Shaping a Minibinder for Phosphopantetheine Adenylyltransferase

Our target is bacterial phosphopantetheine adenylyltransferase: MSRRIALFAGSFDPYTNGHHAIVRKAAALFDEVVVLIGVNVNKKRAFDAGAMRDAIQAALDADALNARAVIHGGLVADYCAAHGIRWYVRGLRNAADYQYEEVNAPVNRLLNPDLETIYLRGDDCALSSSMVRELMAFGHCVDAYLPVPVRELIPSKTKETSEKA

We start from this 83-residue binder: GFTATFEVKASDYYRIYDFLEDFLDQFGLDIEDDPPELDPDADADDEVTLTVRVENGGYVSIDDETVRKILEVLKRALDRMLA

Co-folded model of the target and the binder:
């Protein structure tokens, strides 16, 4: 029997406690979890992808999870085919997530028929990465939504106040 | 670019647009324009047409035939879910 490797993909800009909770659940069910940071080179990231990969890995290691963070600039389906990954993990927080996944599953089956989508229940109060970025843009503290290593990447830790001397 | 249309309830119009934008991004596909404003007097259960123009952003190696298949599968899945 081949080892069961699960993939959990997202932009992770940033990686949140909601994402991390799903990875913990997947790591309990599979032999290994790949946390894949999908990168669109045509879009500016709020957080550097390399820095985010390292922060995610630190969060994974802190919980002793058999999981690794990687960066990928192409289709998830292609990555999975190239690495023999058959299990695509998705989080479901609420009804809106379920409606998304009703559409997502047939498209992913079109792209890779050997890839099976597995749904894990997420925290229905978890914020999305885009909501976290929006709060940051309004100057709100977002530490409560992020694993500790990810908090270290928040730009508010570096002030740009010296330019008005 | 590509045009896709979806029949949705007025109460779902902006939510489905946001869903499509996020969903298509994973394939390197971008929606060109903001959706037309929905009539503020529309009843929640009114059926309205959501039209999106989709372009290949170019960062993922995906051809036009595959884009059309994705949009076709997406339309069928959404129509089934929203029926």
């Amino acid at each position: 029997m081949s080892r069961r490797i699960a993939l959990f993909a997202g932009s992770f800009d940033p990686y949140t406690n909601g994402h991390h909770a799903i990875v913990r659940k997947a790591a309990a069910l599979f032999d290994e979890v790949v946390v894949l940071i999908g990168v669109n080179v045509n879009k500016k990231r709020a957080f550097d992808a390399g820095a985010m990969r390292d922060a995610i890995q630190a969060a994974l290691d802190a919980d002793a999870l058999n999981a690794r963070a990687v960066i990928h600039g192409g289709l998830v389906a292609d990555y999975c085919a190239a690495h023999g990954i058959r299990w695509y993990v998705r989080g479901l927080r609420n009804a809106a997530d379920y409606q998304y996944e009703e559409v997502n599953a047939p498209v992913n089956r079109l792209l890779n028929p050997d890839l099976e989508t597995i749904y894990l229940r997420g925290d229905d109060c978890a914020l999305s990465s885009s909501m976290v970025r929006e709060l940051m843009a309004f100057g709100h503290c977002v530490d409560a939504y992020l694993p500790v290593p990810v908090r270290e990447l928040i730009p508010s830790k570096t002030k740009e106040t010296s330019e008005k001397a | 670019g590509f045009t896709a249309t979806f029949e949705v309830k007025a109460s779902d119009y902006y939510r489905i647009y946001d869903f499509l934008e996020d969903f298509l991004d994973q394939f390197g596909l971008d929606i060109e324009d903001d959706p037309p404003e929905l009539d503020p007097d529309a009843d929640a259960d009114d059926e309205v047409t959501l039209t999106v123009r989709v372009e290949n952003g170019g960062y993922v190696s995906i051809d036009d035939e595959t884009v059309r298949k994705i949009l076709e599968v997406l339309k069928r899945a959404l129509d089934r879910m929203l029926a």

At the site, a target helix presents Tyr100, Val103, Asn104, Val107 and Leu111, a largely hydrophobic face that the binder covers with two helices. Nearby, a binder loop meets the target's loops around Asn40 and Leu75.

Every structure and binding effect here is computed, so however plausible, it remains a prediction. Each round modifies the best design so far, which we call the reference, and all swaps are in the binder.

1. We try leucine in place of Arg15, alanine in place of Val54 and asparagine in place of Gly57. Only Gly57 has a steady contact, a backbone hydrogen bond to the target's Asn42. Predicted affinity probably stays level with the reference, which we keep. Asn57 merely brushes the target's Asn40 and Asn42, and the other two stay clear, so the lost bond seems to cost little here.

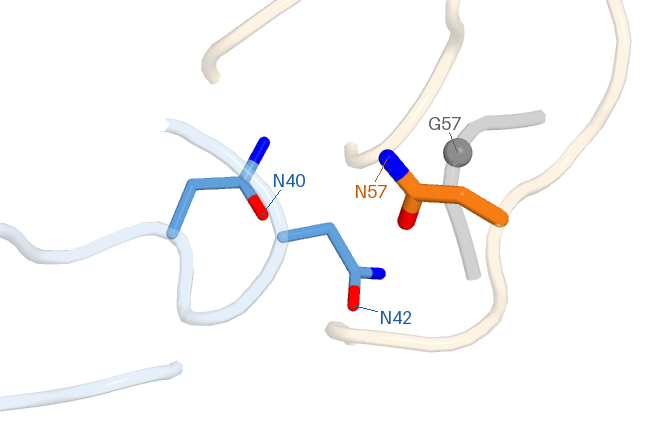
Asparagine in place of Gly57 near Asn40 and Asn42, with the old side chain gray, the new one orange and target residues blue. Each close-up shows one of several predicted models, with close polar atoms joined by dashes; the text goes by what most predictions agree on, which may be fewer bonds.

2. Next come tyrosine in place of Phe23, tryptophan in place of Phe27 and isoleucine in place of Val60. The phenylalanines cover the target helix between Tyr100 and Leu111, and Val60 rests against the target's Gly74 and Leu75. The change is predicted to hurt binding, and the variant has no reliable placement. All three side chains grow, perhaps beyond the room available.

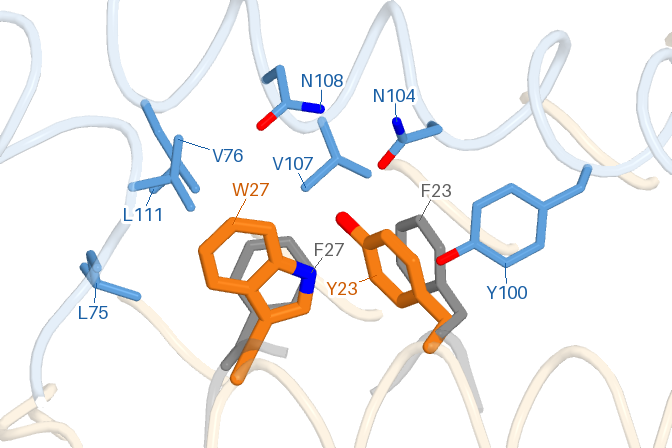
Tyrosine in place of Phe23 and tryptophan in place of Phe27, overlaid on the earlier pose near target Leu75, Tyr100 and Val107.

3. We put lysine in place of Phe19, tryptophan in place of Gln26, phenylalanine in place of Val60 and glutamate in place of Leu78. Phe19 and Leu78 touch the target's Val103, Gln26 hydrogen-bonds to its Tyr100 and Asn104, and Val60 meets its Leu75. The short version of the prediction: likely much worse binding. The model cannot settle on a complex. Charges on a greasy surface and bulk at a polar spot are both suspects.

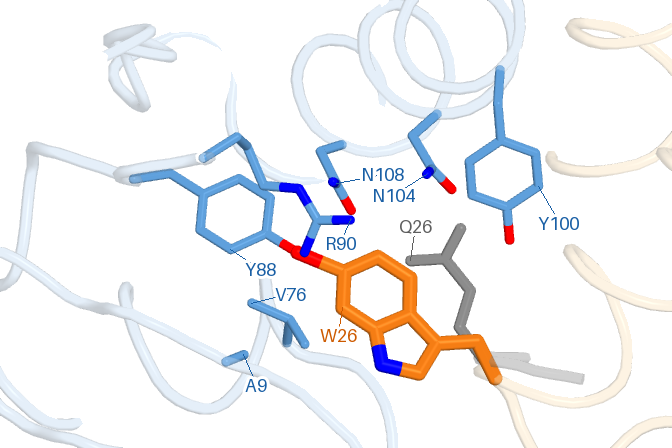
Tryptophan in place of Gln26, with target Tyr88, Arg90, Tyr100 and Asn104.

4. Now we try glutamate in place of Gln26, the partner of the target's Tyr100 and Asn104. Affinity is estimated to be higher, and this becomes the reference. Glu26 keeps both hydrogen bonds and adds a salt bridge to the target's Arg90, while the binder's Phe27 gains contact with target Asn108. The likely benefit is a complementary charge with almost no change in shape.

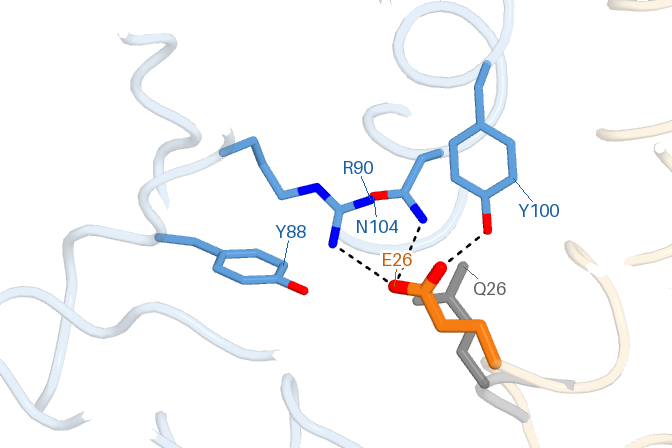
Glutamate in place of Gln26, with target Tyr88, Arg90, Tyr100 and Asn104.

5. We try glutamate in place of Asp30, a strand residue that grazes the target's Asn40 and Lys43. The modelled interface is plausibly as stable as before, so the reference stands. Glu30 reaches the target's Asn42 with a hydrogen bond, but such a bond may do little more than replace one to water.

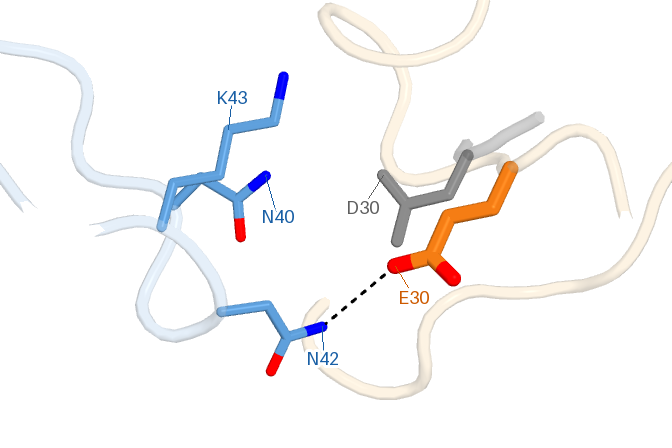
Glutamate in place of Asp30, beside target Asn40, Asn42 and Lys43.

6. Here we have tryptophan in place of Asp22, valine in place of Asp25 and methionine in place of Lys69. Asp22 skims the target's Tyr100, Asp25 bonds to its Asn40 and Lys43, and Lys69 leans on its Leu110. Predicted affinity probably sinks far below the reference, with no dependable pose. Valine cannot make Asp25's salt bridge, though either other swap could also be responsible.

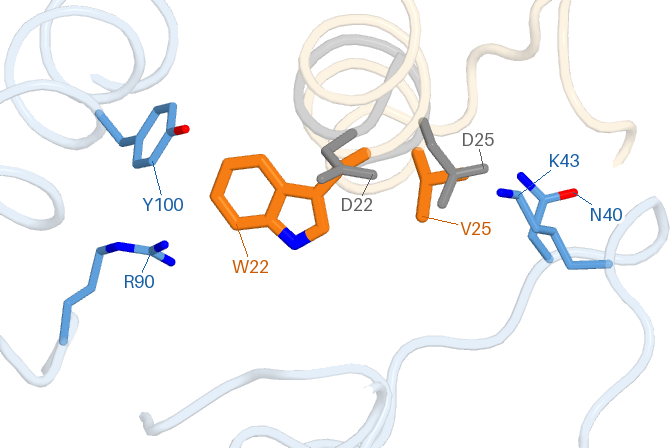
Valine in place of Asp25 and tryptophan in place of Asp22, with target Asn40, Lys43, Arg90 and Tyr100.

7. We combine tyrosine in place of Phe23, glutamine in place of Phe27, asparagine in place of Ile62 and isoleucine in place of Val73. Both phenylalanines and Val73 converge on the target's Val107, while Ile62 grazes its Leu75. In the calculation, this hurts binding badly and leaves the pose uncertain. Three swaps bring polar groups to a hydrophobic patch, where they would probably lack partners.

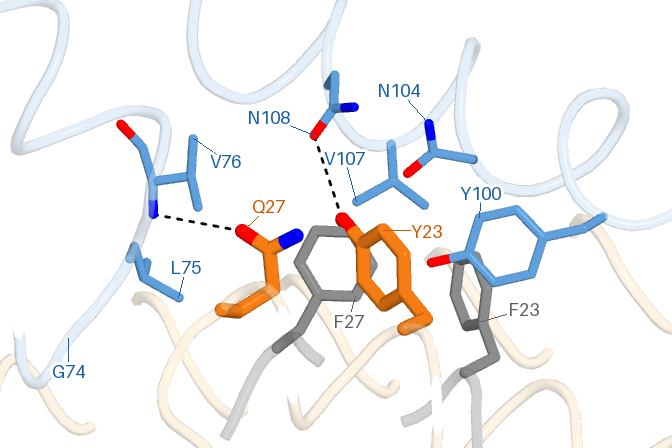
Tyrosine in place of Phe23 and glutamine in place of Phe27, near target Leu75, Tyr100, Asn104 and Val107.

8. We try glutamate in place of Arg15, asparagine in place of Phe19, methionine in place of Phe23 and leucine in place of Phe27. Arg15 just reaches the target's Gln99, and the three rings line the target helix. In short, we expect much worse binding. No trustworthy complex emerges. Methionine and leucine are still hydrophobic, so ring shape may matter, although Asn19 or Glu15 could account for the loss.

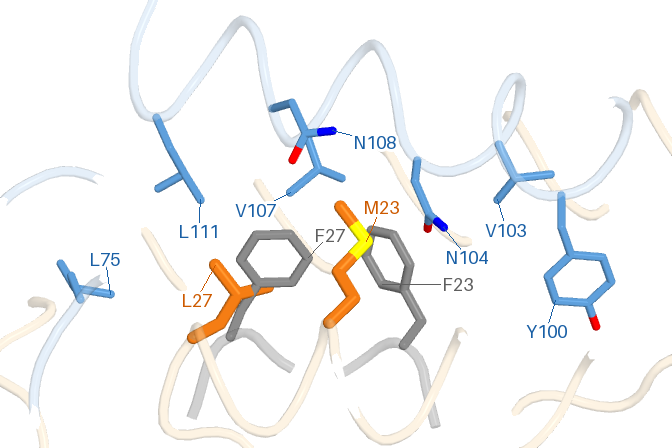
Leucine in place of Phe27 and methionine in place of Phe23, with target Leu75, Tyr100, Val103 and Val107.

9. Next are threonine in place of Phe23, serine in place of Phe27 and histidine in place of Met81. The rings flank the target's Val107, and Met81 touches its Gln99. Affinity is estimated to be far lower than the reference's, and the placement is unresolved. Small polar side chains would presumably leave a hollow where the rings sat.

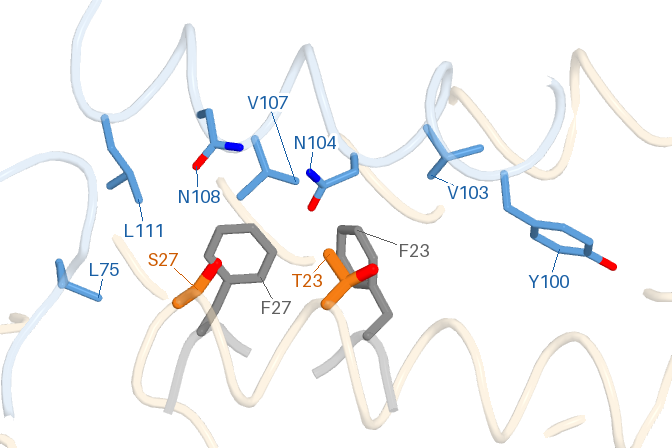
Serine in place of Phe27 and threonine in place of Phe23, with target Leu75, Tyr100, Val107 and Leu111.

10. We try tryptophan in place of Lys69, which lies against the target's Leu110. The predicted interface is plausibly far less stable, and the model finds no convincing arrangement. A rigid double ring may not fit where a flexible chain did, even beside a hydrophobic neighbor.

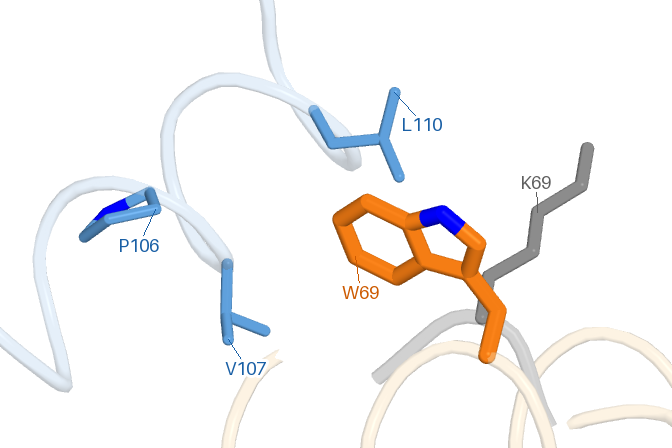
Tryptophan in place of Lys69, near target Pro106, Val107 and Leu110.

11. Now come arginine in place of Asp22, phenylalanine in place of Tyr59 and valine in place of Thr66. Asp22 and Thr66 lightly touch the target's Tyr100 and Leu111 respectively, and Tyr59 hydrogen-bonds to its Asn40. Predicted affinity probably rises, and all three carry forward in a new reference. Arg22 lies against Tyr100, Val66 remains marginal, and Phe59 nestles among the target's Val39, Asn40, Gly73, Gly74 and Leu75. The binder's Val60 trades its packing for a backbone hydrogen bond to target Gly73, and its Asp30 bonds to Asn40. Losing the hydroxyl may let ring 59 settle between the loops, but the swaps share the credit.

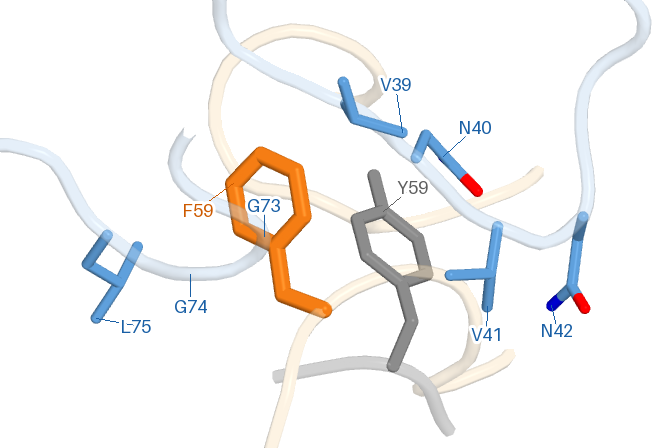
Phenylalanine in place of Tyr59, with target Val39, Asn40, Gly73, Gly74 and Leu75.

12. We try serine in place of Arg22, the residue lying against the target's Tyr100. The swap is computed to hurt binding. Ser22 hardly reaches the ring, and although the binder's Glu26 now rests against it, Asp30 loses its bond to target Asn40. Arginine's length or charge seems to contribute.

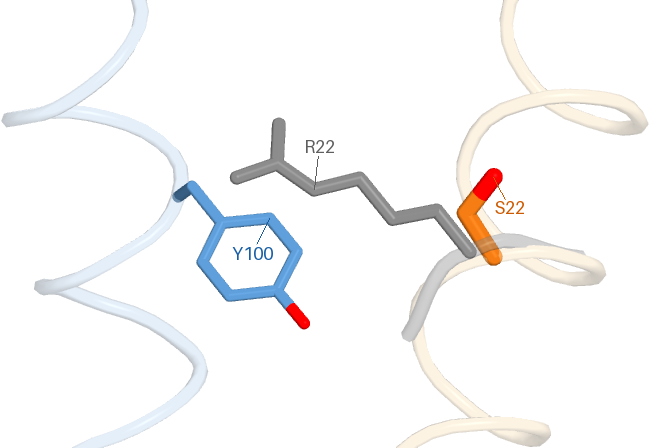
Serine in place of Arg22, beside target Tyr100.

13. We also try isoleucine in place of Arg22, again facing the target's Tyr100. The forecast in brief: likely worse binding. Ile22 makes only glancing contact. The binder's Glu26 again meets Tyr100, and its Gly58 backbone takes over from Asp30 in bonding to target Asn40. Hydrophobicity alone apparently cannot replace a long, positive side chain beside an aromatic ring.

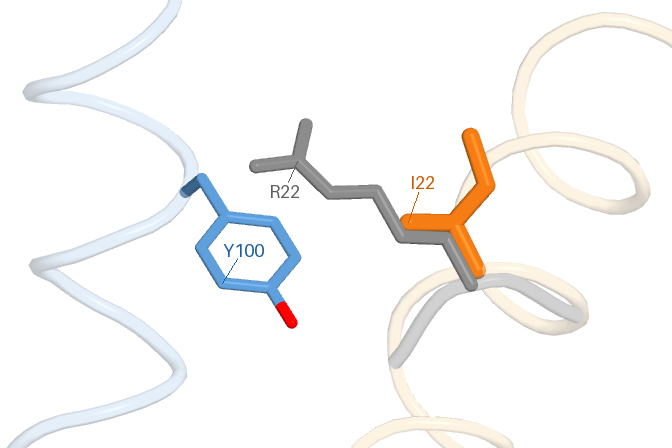
Isoleucine in place of Arg22, beside target Tyr100.

14. Here we put tyrosine in place of Glu21, asparagine in place of Gly57 and alanine in place of Lys69. Glu21 has no lasting contact, Gly57 bonds to the target's Asn42, and Lys69 touches its Leu110. Estimated affinity is far lower than the reference's. Yet Tyr21 hydrogen-bonds to the target's Lys43, and the other two keep their contacts. The trouble may lie nearby, where the binder's Phe59, Val60 and Asp30 lose their links to target Leu75, Gly73 and Asn40 respectively.

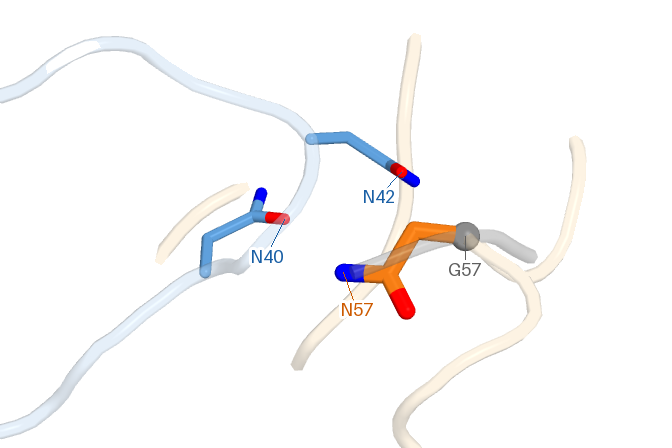
Asparagine in place of Gly57, beside target Asn40 and Asn42.

15. We try tyrosine in place of Phe19, isoleucine in place of Phe59 and aspartate in place of Val60. Phe19 touches the target's Tyr100 and Val103, Phe59 spans its two loops, and Val60 bonds to its Gly73. The modelled interface is plausibly much less stable. Tyr19 keeps only Tyr100, Ile59 keeps only Leu75, and Asp60 disengages. The binder's Asp30 and Ile70 also lose contacts. New ones, including a hydrogen bond from binder Ser61 to target Asp78, apparently cannot compensate.

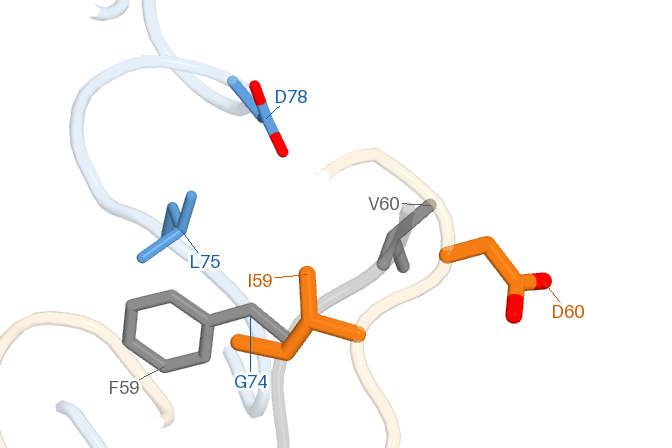
Isoleucine in place of Phe59 and aspartate in place of Val60, with the old binder overlaid on the new pose near target Gly74, Leu75 and Asp78.

16. Now we put tyrosine in place of Arg22, next to the target's Tyr100. Predicted affinity probably falls far below the reference, and no pose is credible. Like serine and isoleucine, tyrosine lacks arginine's charge and flexible reach, and its ring may crowd the site as well.

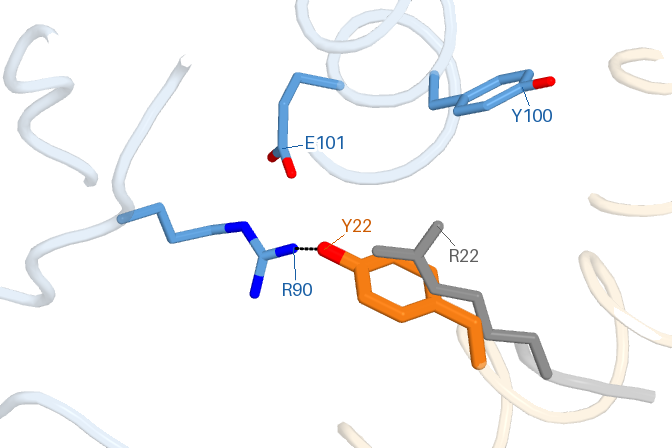
Tyrosine in place of Arg22, with target Arg90, Tyr100 and Glu101.

17. We combine tyrosine in place of Glu21, leucine in place of Ile62, glycine in place of Ala77 and leucine in place of Met81. Glu21 has no steady partner, Ile62 meets the target's Leu75, Ala77 its Val103, and Met81 its Gln99 and Val103. The change is predicted to help binding, and becomes the reference. Tyr21 and Gly77 only brush the target's Lys43 and Val103 respectively, Leu62 keeps Leu75, and Leu81 keeps Gln99. The binder's Lys69 lets go of target Leu110. These contacts do not explain the gain.

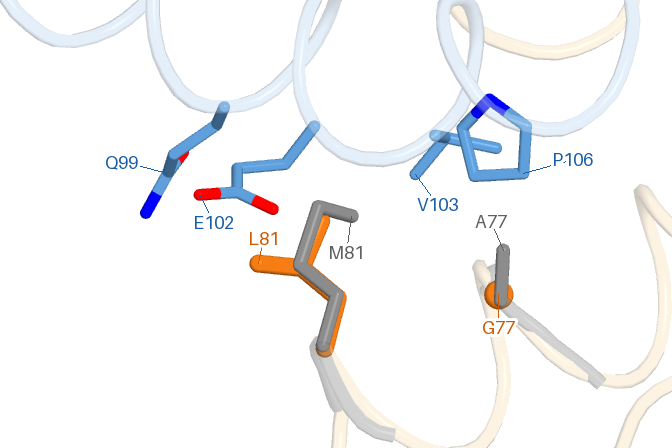
Leucine in place of Met81 and glycine in place of Ala77, with target Gln99, Glu102, Val103 and Pro106.

18. We try glutamine in place of Glu26, asparagine in place of Gly57, tyrosine in place of Phe59 and phenylalanine in place of Leu78. Glu26 pairs with the target's Arg90, Gly57 bonds to its Asn42, Phe59 bridges its loops, and Leu78 grazes its Val103. The short version: binding is expected to be much worse. Gln26 holds only target Tyr100, Asn57 loses its bond, and Phe78 makes no steady contact. Tyr59 bonds to the target's Val39 backbone but leaves Gly74 and Leu75. Despite some new packing, the binder's Arg22 and Val60 lose their holds on target Tyr100 and Gly73. Undoing round 4's salt bridge probably contributes.

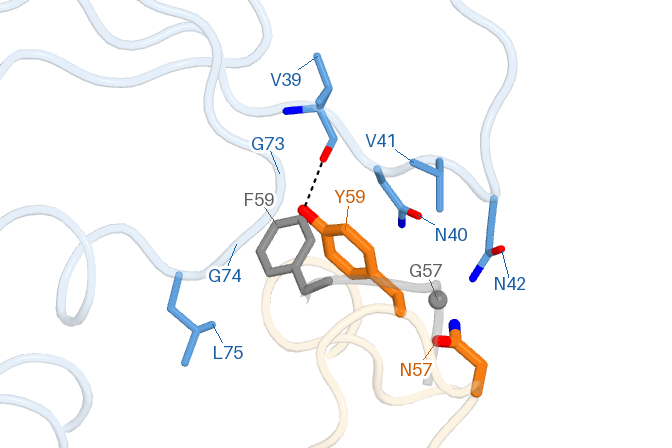
Tyrosine in place of Phe59 and asparagine in place of Gly57, with target Val39, Asn40, Asn42, Gly73 and Leu75.

The best design carries the swaps from rounds 4, 11 and 17. It has a confidently modelled interface and is predicted to bind far better than the start: GFTATFEVKASDYYRIYDFLYRFLDEFGLDIEDDPPELDPDADADDEVTLTVRVENGGFVSLDDEVVRKILEVLKRGLDRLLA

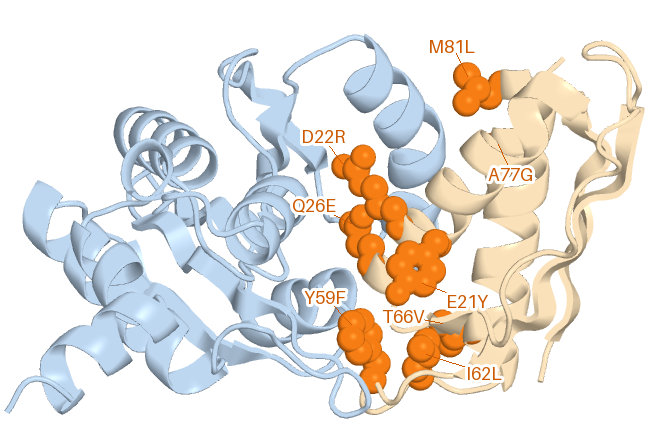
The final complex, with the target pale blue, the binder pale orange and side chains that differ from the start as orange spheres.

So what does this target want? The predictions favor a hydrophobic core, with the binder's Phe19, Phe23 and Phe27, backed by Ile70 and Val73, covering the target helix from Tyr100 to Leu111. Every variant that alters those rings fares worse, though none tests one alone. Beside that core, single swaps support glutamate at binder position 26, facing the target's Arg90, Tyr100 and Asn104, and arginine at 22, against Tyr100. The binder's Asp25 supplies another salt bridge, to target Lys43.

At the target's loops, the favored design has phenylalanine at 59, leucine at 62 against target Leu75, and backbone hydrogen bonds from Gly57 and Val60, although that evidence comes from combined swaps. The predictions argue against polar or resized side chains in the core, tryptophan at binder position 69, and serine, isoleucine or tyrosine at 22. They also suggest that an extra hydrogen bond at the rim, by itself, buys little.